Side-chain substitutions in a minibinder against a YhcH/YjgK/YiaL family protein

The target was a YhcH/YjgK/YiaL family protein from Bacteroidota.

Target sequence: MVTQNPTKNYDSTEWESHKKYIDLQYVISGEEKIAVHPITKLKITKPYDASKDIVNYSGEGNIYTNVPETFFLFFPSDGHRPNITTGGNKADKKIIIKIRYAN

Starting binder sequence: GIVNLSVRRKSGSYLKLKLKFGTATVIERDKRRATYKLFEPAILEFEDGRTLELEATFVAPAKQSVADAIAEMEREYAKAIHAMFAGLLALQ

Modelled complex:
Amino acid sequence: MVTQNPTKNYDSTEWESHKKYIDLQYVISGEEKIAVHPITKLKITKPYDASKDIVNYSGEGNIYTNVPETFFLFFPSDGHRPNITTGGNKADKKIIIKIRYAN
Amino acid sequence: GIVNLSVRRKSGSYLKLKLKFGTATVIERDKRRATYKLFEPAILEFEDGRTLELEATFVAPAKQSVADAIAEMEREYAKAIHAMFAGLLALQ
């Protein structure tokens, strides 16, 4: 998805993972922070929703900054918490590409 | 459309890929934005014939022409895929 992506304070964001897809997140402009942690070390808070291909979690992880022309690649075992503000009500523009895992 | 990608390996040879896009459809539109989704997943094809399926949606200004929005989507998609493989090949 290529769009203006609002960023939020850490506490207003959620941990997630996907079962069917590898998740490629590429920043076109702006920036956001992303927390990352293996799902085996996170606690499930919302069970798998097959219609959205998502599981949600609580926990802590390492925080990285995703900057223009860089990407993160998340496999199904990689929990990620994106859309974290680097300051204020900034937005970034990013593309998300879903790559079929079982291929 | 089809976008040909060449990603340089450490060896100096190139990984050559074809990124094949089918028809995109408008799935949502308001006065500011139009959301497009590929009717079928894009196909990333390797030289040996292996393929990957890629799903995407993208958002463009409502006033941007359909043709321009699709061209922008294809360019940005190709850039993201190129960046991913350039990064992966640098790790080898």

All structures and effects on binding described here were computed, not measured.

1. The first variant changed binder valine 59 to glutamate in strand 5, where the valine had formed a backbone hydrogen bond with target Val2. In prediction, the mutant looked like neither a gain nor a loss, and the starting design remained the current lead. Glu59 only grazed target Val2 and Gln4, which suggested that the lost hydrogen bond had contributed little.

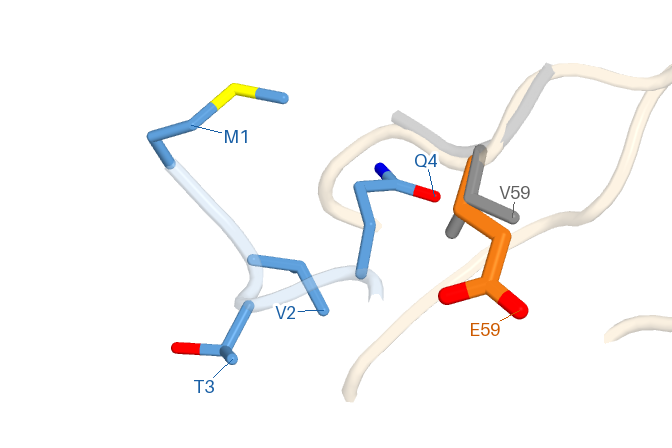
Binder valine 59 to glutamate is shown near target Met1, Val2, Thr3 and Gln4, with the old side chain gray, the new one orange and target residues blue. Each close-up shows one of several predicted models, with close polar atoms joined by dashes; the text goes by what most predictions agree on, which may be fewer bonds.

2. The same position, with its backbone bond to target Val2, was next changed from valine 59 to threonine. This form of the binder was predicted to grip the target about as tightly as the current lead and was not kept. Thr59 made no lasting target contact, again implying that the link to Val2 was dispensable.

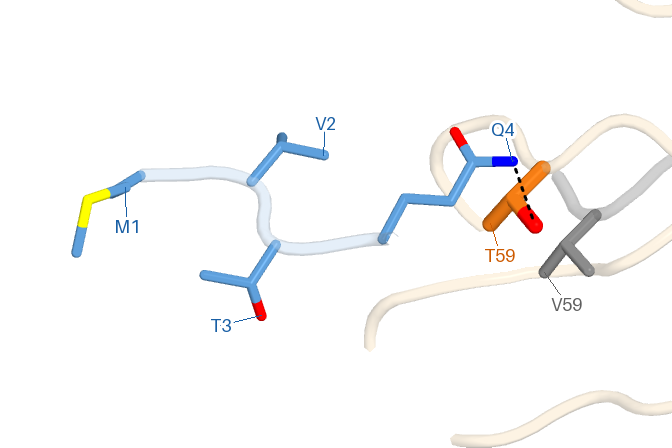
Binder valine 59 to threonine is shown near target Met1, Val2, Thr3 and Gln4.

3. This variant combined leucine 52 to isoleucine and leucine 54 to tyrosine in strand 5 with tyrosine 77 to phenylalanine in helix 1. Both binder leucines had rested against target Ile99, Leu54 also touched Ile97, and Tyr77 lay against target Ile95 and Ile97. The variant was predicted to bind far less tightly than the current lead and was discarded. No reliable bound arrangement emerged. A bulky, hydroxyl-bearing Tyr54 may have fitted poorly against the target's isoleucines, although the substitutions were not separated here.

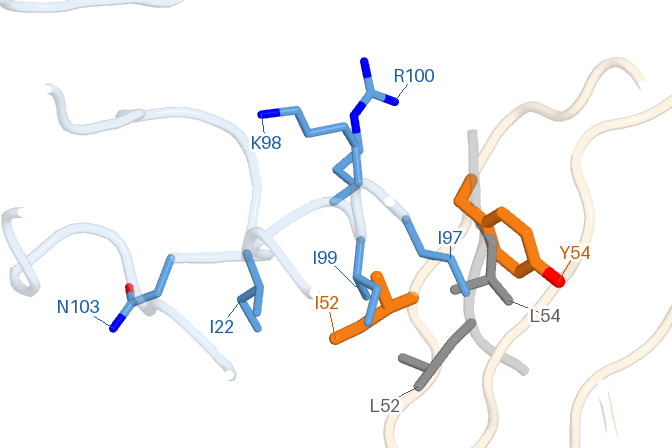
Binder leucine 54 to tyrosine and leucine 52 to isoleucine are shown with nearby target residues, including Ile97, Lys98, Ile99 and Arg100.

4. Glutamate 55 to aspartate and valine 59 to alanine in strand 5 were made with alanine 80 to asparagine in helix 1. Binder Glu55 had touched and hydrogen-bonded to target Tyr21 while pairing with the backbone of target Lys98; Val59 paired with target Val2, and Ala80 sat against target Tyr26. Under these substitutions, computed affinity fell sharply, and none was kept. The binder could not be placed with confidence. A shorter reach at position 55 or a polar amide crowded against Tyr26 could have contributed.

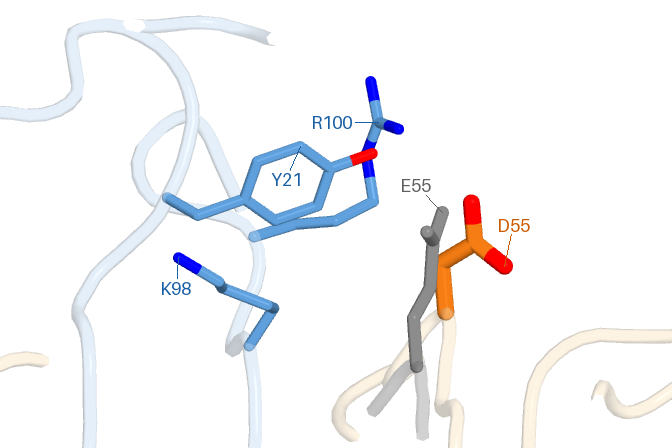
Binder glutamate 55 to aspartate is overlaid on the earlier design's pose, with target Tyr21, Lys98 and Arg100.

5. Binder lysine 79 to leucine altered a helix 1 residue that had no persistent contact with the target. The substitution was essentially neutral with respect to predicted affinity and was not carried forward. Leu79 did not engage the target either, so its added hydrophobic surface presumably found nothing to cover.

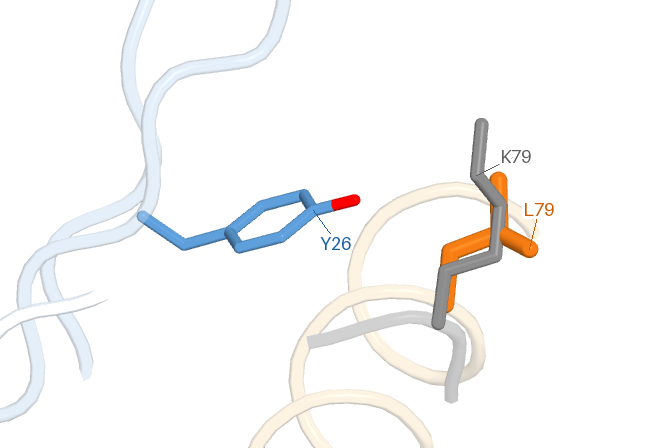
Binder lysine 79 to leucine is shown with target Tyr26.

6. Phenylalanine 58 to valine shortened a side chain in the binder's strand 5 that had leaned on target Val2. The modelled mutant looked much like an even trade, and the current lead stood. Val58 still touched Val2, suggesting that a small nonpolar group served this contact as well as an aromatic ring.

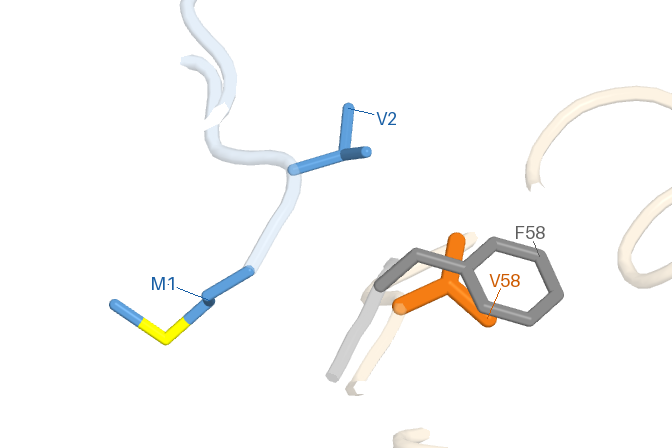
Binder phenylalanine 58 to valine is shown with target Met1 and Val2.

7. Binder phenylalanine 58 to aspartate replaced the same ring beside target Val2 with an acid. This form was predicted to grip the target far less tightly and was rejected. Its position on the target was uncertain. Because valine had been tolerated, the likely cause was less the loss of the ring than the arrival of aspartate, which is costly to remove from water and is a poor strand former.

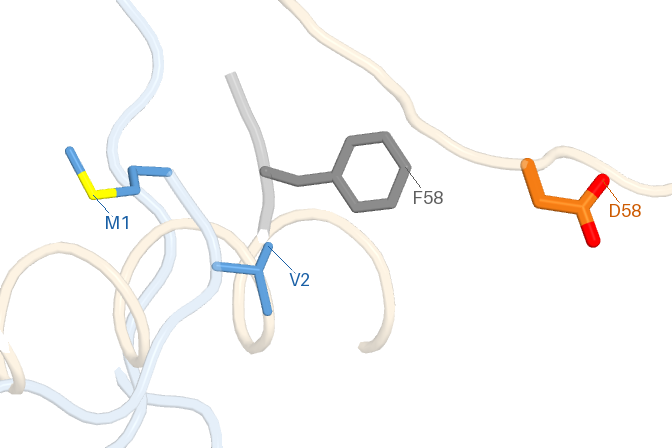
Binder phenylalanine 58 to aspartate is overlaid on the earlier design's pose, with target Met1 and Val2.

8. Methionine 84 to arginine changed a residue in the binder's helix 1 that had nestled among target Leu24, Phe71, Leu73 and Ile99. The variant was computed to bind much more weakly than the current lead and was set aside. No dependable complex was obtained. Flexible, nonpolar methionine can adapt to such a hydrophobic patch, whereas arginine would probably have buried a charge without a partner.

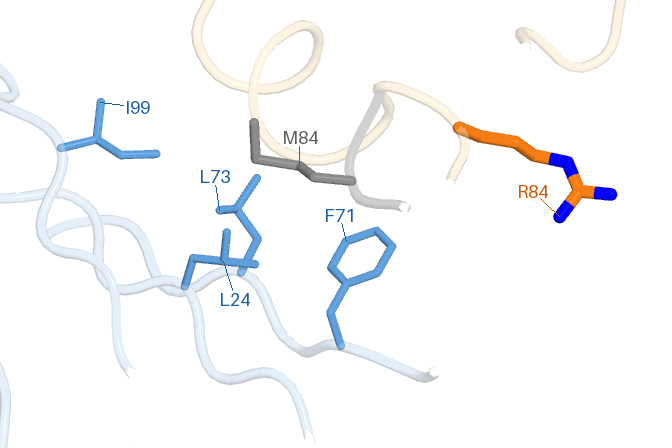
Binder methionine 84 to arginine is overlaid on the earlier design's pose, with target Leu24, Phe71, Leu73 and Ile99.

9. Glutamate 53 to glutamine and leucine 54 to alanine in strand 5 accompanied glutamate 76 to proline in helix 1. Binder Glu53 had lain against target Arg100 and bonded to its backbone, Leu54 covered target Ile97 and Ile99, and Glu76 touched target Ile28. With these changes, predicted affinity dropped steeply, and the current lead was retained. The binding mode was unresolved. Alanine may have left the isoleucines uncovered, and proline may have distorted the helix, but neither effect was isolated.

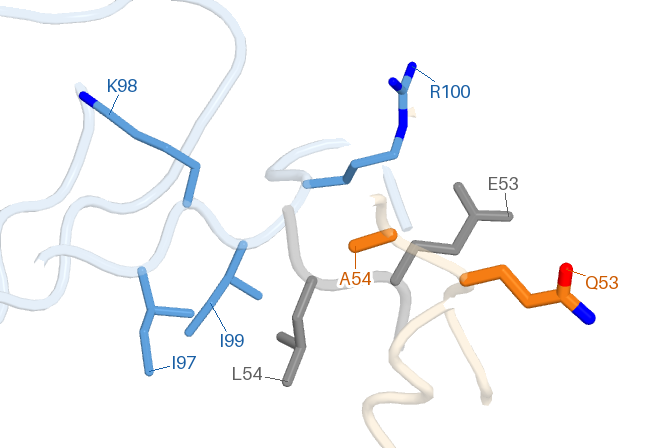
Binder glutamate 53 to glutamine and leucine 54 to alanine are overlaid on the earlier design's pose, with target Ile97, Lys98, Ile99 and Arg100.

10. The next variant carried glutamate 53 to aspartate, threonine 57 to valine and alanine 80 to leucine. In strand 5, binder Glu53 and Thr57 had made backbone hydrogen bonds with target Arg100 and Met1, respectively, while Ala80 in helix 1 met target Tyr26. The substitutions greatly reduced predicted affinity and were dropped. No trustworthy contacts could be assigned. Leucine may have been too large beside Tyr26, as asparagine may have been in variant 4, though both came with other changes.

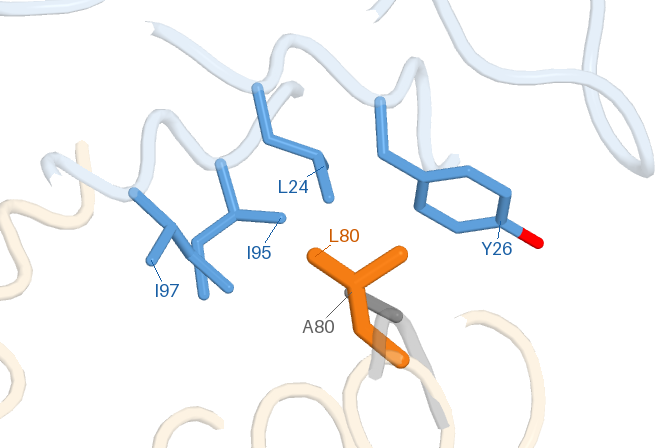
Binder alanine 80 to leucine is shown with target Leu24, Tyr26, Ile95 and Ile97.

11. Arginine 33 to valine, in a binder loop without stable target contact, was combined with glutamate 76 to lysine and alanine 83 to valine. The latter positions, in helix 1, had touched target Ile28 and Tyr26, respectively. In prediction, the mutant looked like a large step backward and was not kept. It lacked a well-defined placement. Charge reversal at position 76 or a branched side chain at 83 might have disturbed the contacting face of the helix.

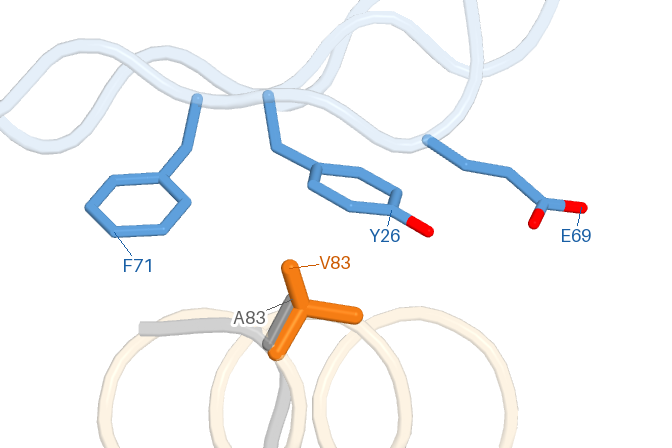
Binder alanine 83 to valine is overlaid on the earlier design's pose, with target Tyr26, Glu69 and Phe71.

12. Tyrosine 77 to phenylalanine was now made alone, removing the hydroxyl from the binder's helix 1 ring that lay on target Ile95 and Ile97. This form was predicted to grip the target more tightly and became the current lead. Phe77 kept the same partners, but the binder shifted. Its Thr57 gained a backbone hydrogen bond with target Ile96, its Phe58 left target Val2 for Ile28 and Lys93, and its Ala83 lost contact with target Tyr26. A wholly nonpolar ring probably suited the isoleucines better. The result also pointed to the strand substitutions as the likelier source of the loss in variant 3.

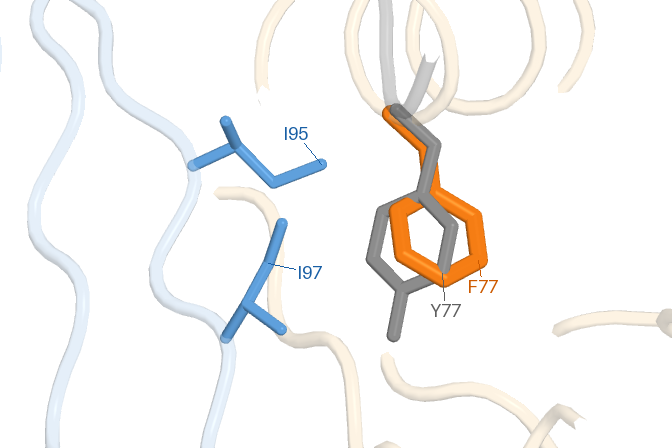
Binder tyrosine 77 to phenylalanine is shown with target Ile95 and Ile97.

13. Alanine 34 to glycine in strand 4 was introduced with valine 59 to isoleucine and proline 61 to serine in strand 5. In the shifted complex, binder Ala34 had no regular target partner, Val59 touched target Asn5 and bonded to the backbone of target Lys94, and Pro61 rested on target Gln4 and Lys93. The variant was predicted to bind far more tightly than the current lead and replaced it. Ile59 lay against target Gln4 and Asn5, Ser61 only brushed Gln4, and Gly34 remained out of steady contact. Binder Arg33 now reached target Pro6 and Ala56 reached target Ile95, while Leu54 left target Ile97 and Gln64 lost a hydrogen bond to target Lys93. A larger side chain at 59 and a freer backbone may have helped the strand settle, but no single substitution could be credited.

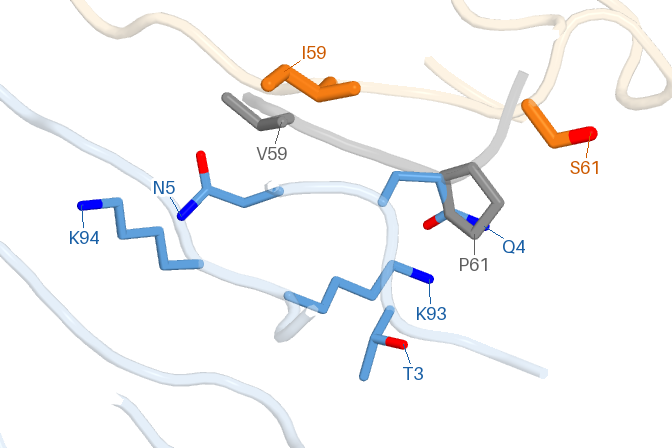
Binder valine 59 to isoleucine and proline 61 to serine are shown with target Thr3, Gln4, Asn5, Lys93 and Lys94.

14. Serine 11 to aspartate in a loop and tyrosine 36 to phenylalanine in strand 4 were combined with isoleucine 59 to valine. Of these binder residues, only Ile59 had consistently touched the target, at Gln4 and Asn5. Under these substitutions, modelled affinity went down sharply, and the variant was rejected. No convincing bound geometry remained. Shortening residue 59 may have mattered, but the other changes could equally have unsettled the binder's own fold.

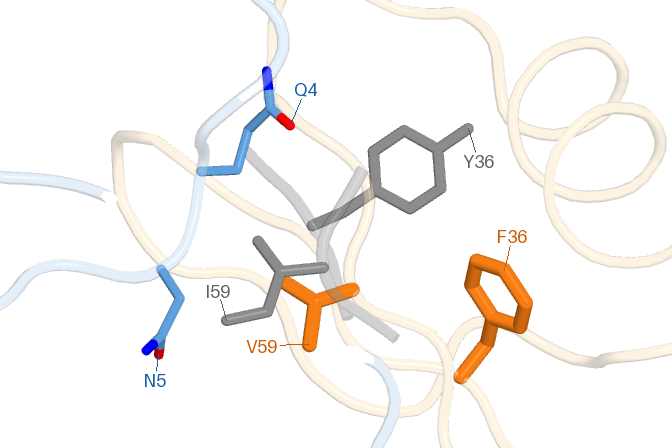
Binder isoleucine 59 to valine and tyrosine 36 to phenylalanine are overlaid on the earlier design's pose, with target Gln4 and Asn5.

15. This variant joined leucine 17 to methionine in strand 2, glutamate 55 to asparagine in strand 5 and lysine 79 to arginine in helix 1. Binder Leu17 had no sustained target contact, Glu55 engaged target Tyr21 and the backbone of Lys98, and Lys79 skimmed target Tyr26. The substitutions enhanced predicted affinity, and all were carried forward. Asn55 gave up Tyr21 but kept the backbone bond and now rested against target Lys98. Met17 and Arg79 behaved like their predecessors, and binder Glu76 gained contact with target Ile95. The new packing may have outweighed the lost Tyr21 hydrogen bond, though individual contributions were unresolved.

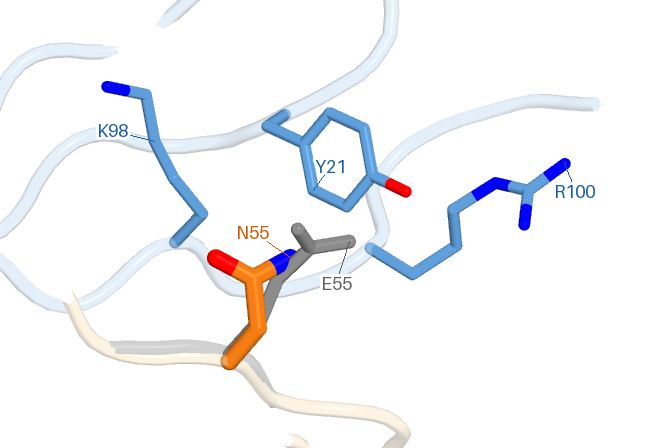
Binder glutamate 55 to asparagine is shown with target Tyr21, Lys98 and Arg100.

16. Binder alanine 60 to lysine changed a strand 5 residue that had lightly touched target Gln4. The mutant looked like a step backward in predicted binding and was not adopted. Lys60 lay close to target Lys93, so repulsion between like charges was the likely cause. New contacts elsewhere apparently did not compensate: binder Ala56 met target Ile97, Phe58 met target Ile95, and Arg79 formed a salt bridge with target Glu69.

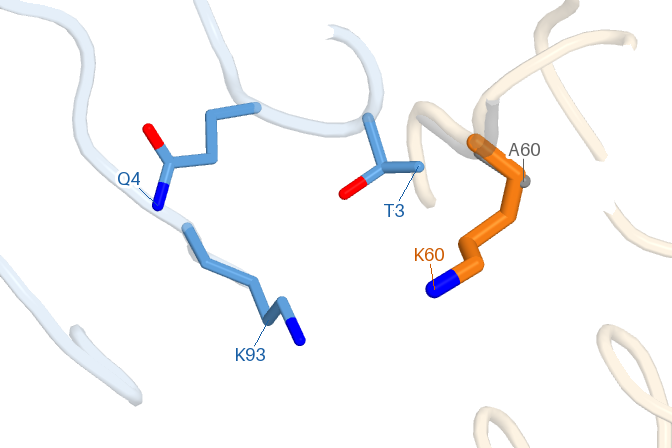
Binder alanine 60 to lysine is shown with target Thr3, Gln4 and Lys93.

17. Alanine 60 to lysine was then combined with serine 61 to glutamate and isoleucine 81 to proline. Binder Ala60 and Ser61 had grazed target Gln4, and Ile81 in helix 1 had pressed against target Ile97. This form was expected to grip the target far less tightly than the current lead and was discarded. It could not be positioned reliably. The loss exceeded that from Lys60 alone, plausibly because proline disrupted the helix, although Glu61 may also have contributed.

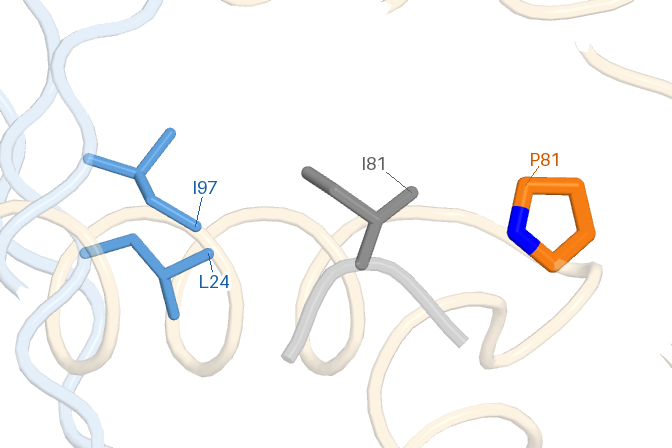
Binder isoleucine 81 to proline is overlaid on the earlier design's pose, with target Leu24 and Ile97.

18. Binder isoleucine 81 to valine trimmed the same helix residue facing target Ile97. The variant was predicted to bind about as tightly as the current lead, which stayed in place. Val81 made only marginal contact with Ile97, suggesting that close packing here was not essential when the replacement was a similar nonpolar residue.

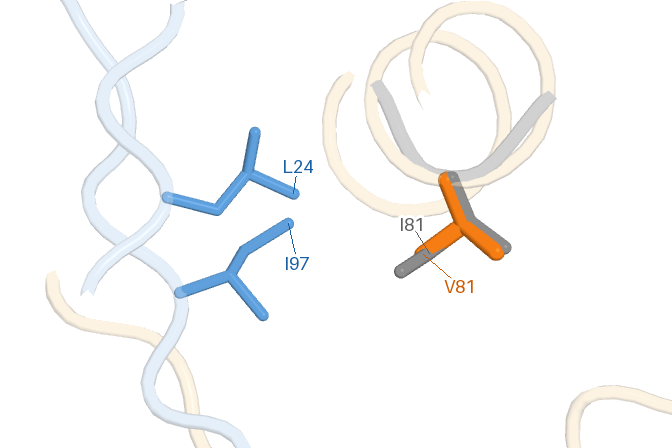
Binder isoleucine 81 to valine is shown with target Leu24 and Ile97.

19. Lysine 63 to arginine exchanged one basic residue for another at a binder loop position with no lasting target contact. Under this substitution, computed affinity fell sharply, and the variant was not kept. No reliable complex emerged, and the contacts did not explain so large an effect.

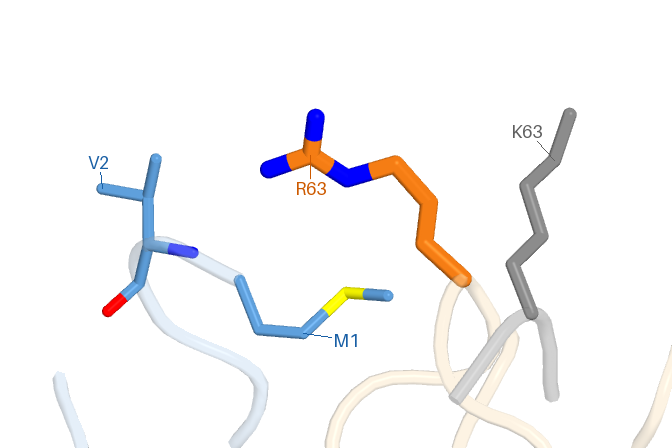
Binder lysine 63 to arginine is overlaid on the earlier design's pose, with target Met1 and Val2.

The best design overall was variant 15, which had a confidently modelled interface and was predicted to bind far more tightly than the starting design. It carried Phe77 from variant 12, Gly34, Ile59 and Ser61 from variant 13, and its own Met17, Asn55 and Arg79.

Final binder sequence: GIVNLSVRRKSGSYLKMKLKFGTATVIERDKRRGTYKLFEPAILEFEDGRTLELNATFIASAKQSVADAIAEMEREFARAIHAMFAGLLALQ

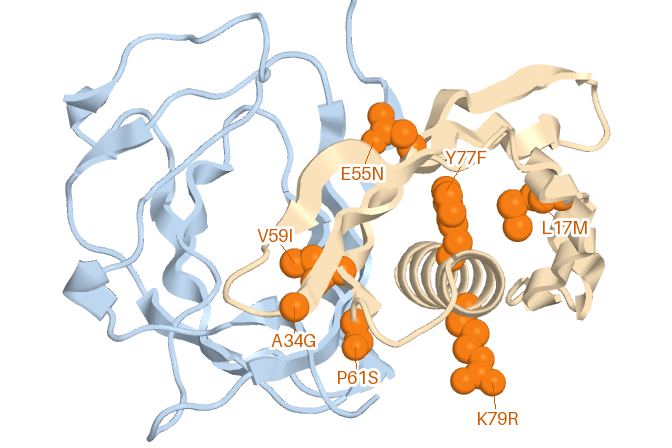
The whole final complex is shown with the target pale blue, the binder pale orange and the side chains that differ from the start as orange spheres.

Taken together, the predictions favored a binder that paired a strand with the target's backbone and laid a helix over its hydrophobic surface. Binder residues 53, 55 and 57 made backbone hydrogen bonds with target Arg100, Lys98 and Ile96. Nonpolar side chains along that strand added packing: Leu54 on target Ile99, Ala56 on Ile95, Phe58 on Ile28 and Lys93, and Ile59 on Gln4 and Asn5. In the helix, the clearest preferences were for phenylalanine over tyrosine at 77, facing target Ile95 and Ile97, and for methionine over arginine at 84, among target Leu24, Phe71, Leu73 and Ile99. Binder alanines 80 and 83 fitted against target Tyr26 and Phe71, and position 81 accepted isoleucine or valine. Binder Glu76 lay across target Ile28 and Ile95, while Glu53 and Glu72 formed salt bridges with target Arg100 and Lys93.

The predictions disfavored charged replacements at the binder's nonpolar positions 58 and 84, a positive charge at 60 beside target Lys93 and, for unclear reasons, arginine at 63. Less certainly, since these came only in combination, they also argued against proline in the helix, larger residues at 80 and 83, and a much larger or smaller side chain at 54.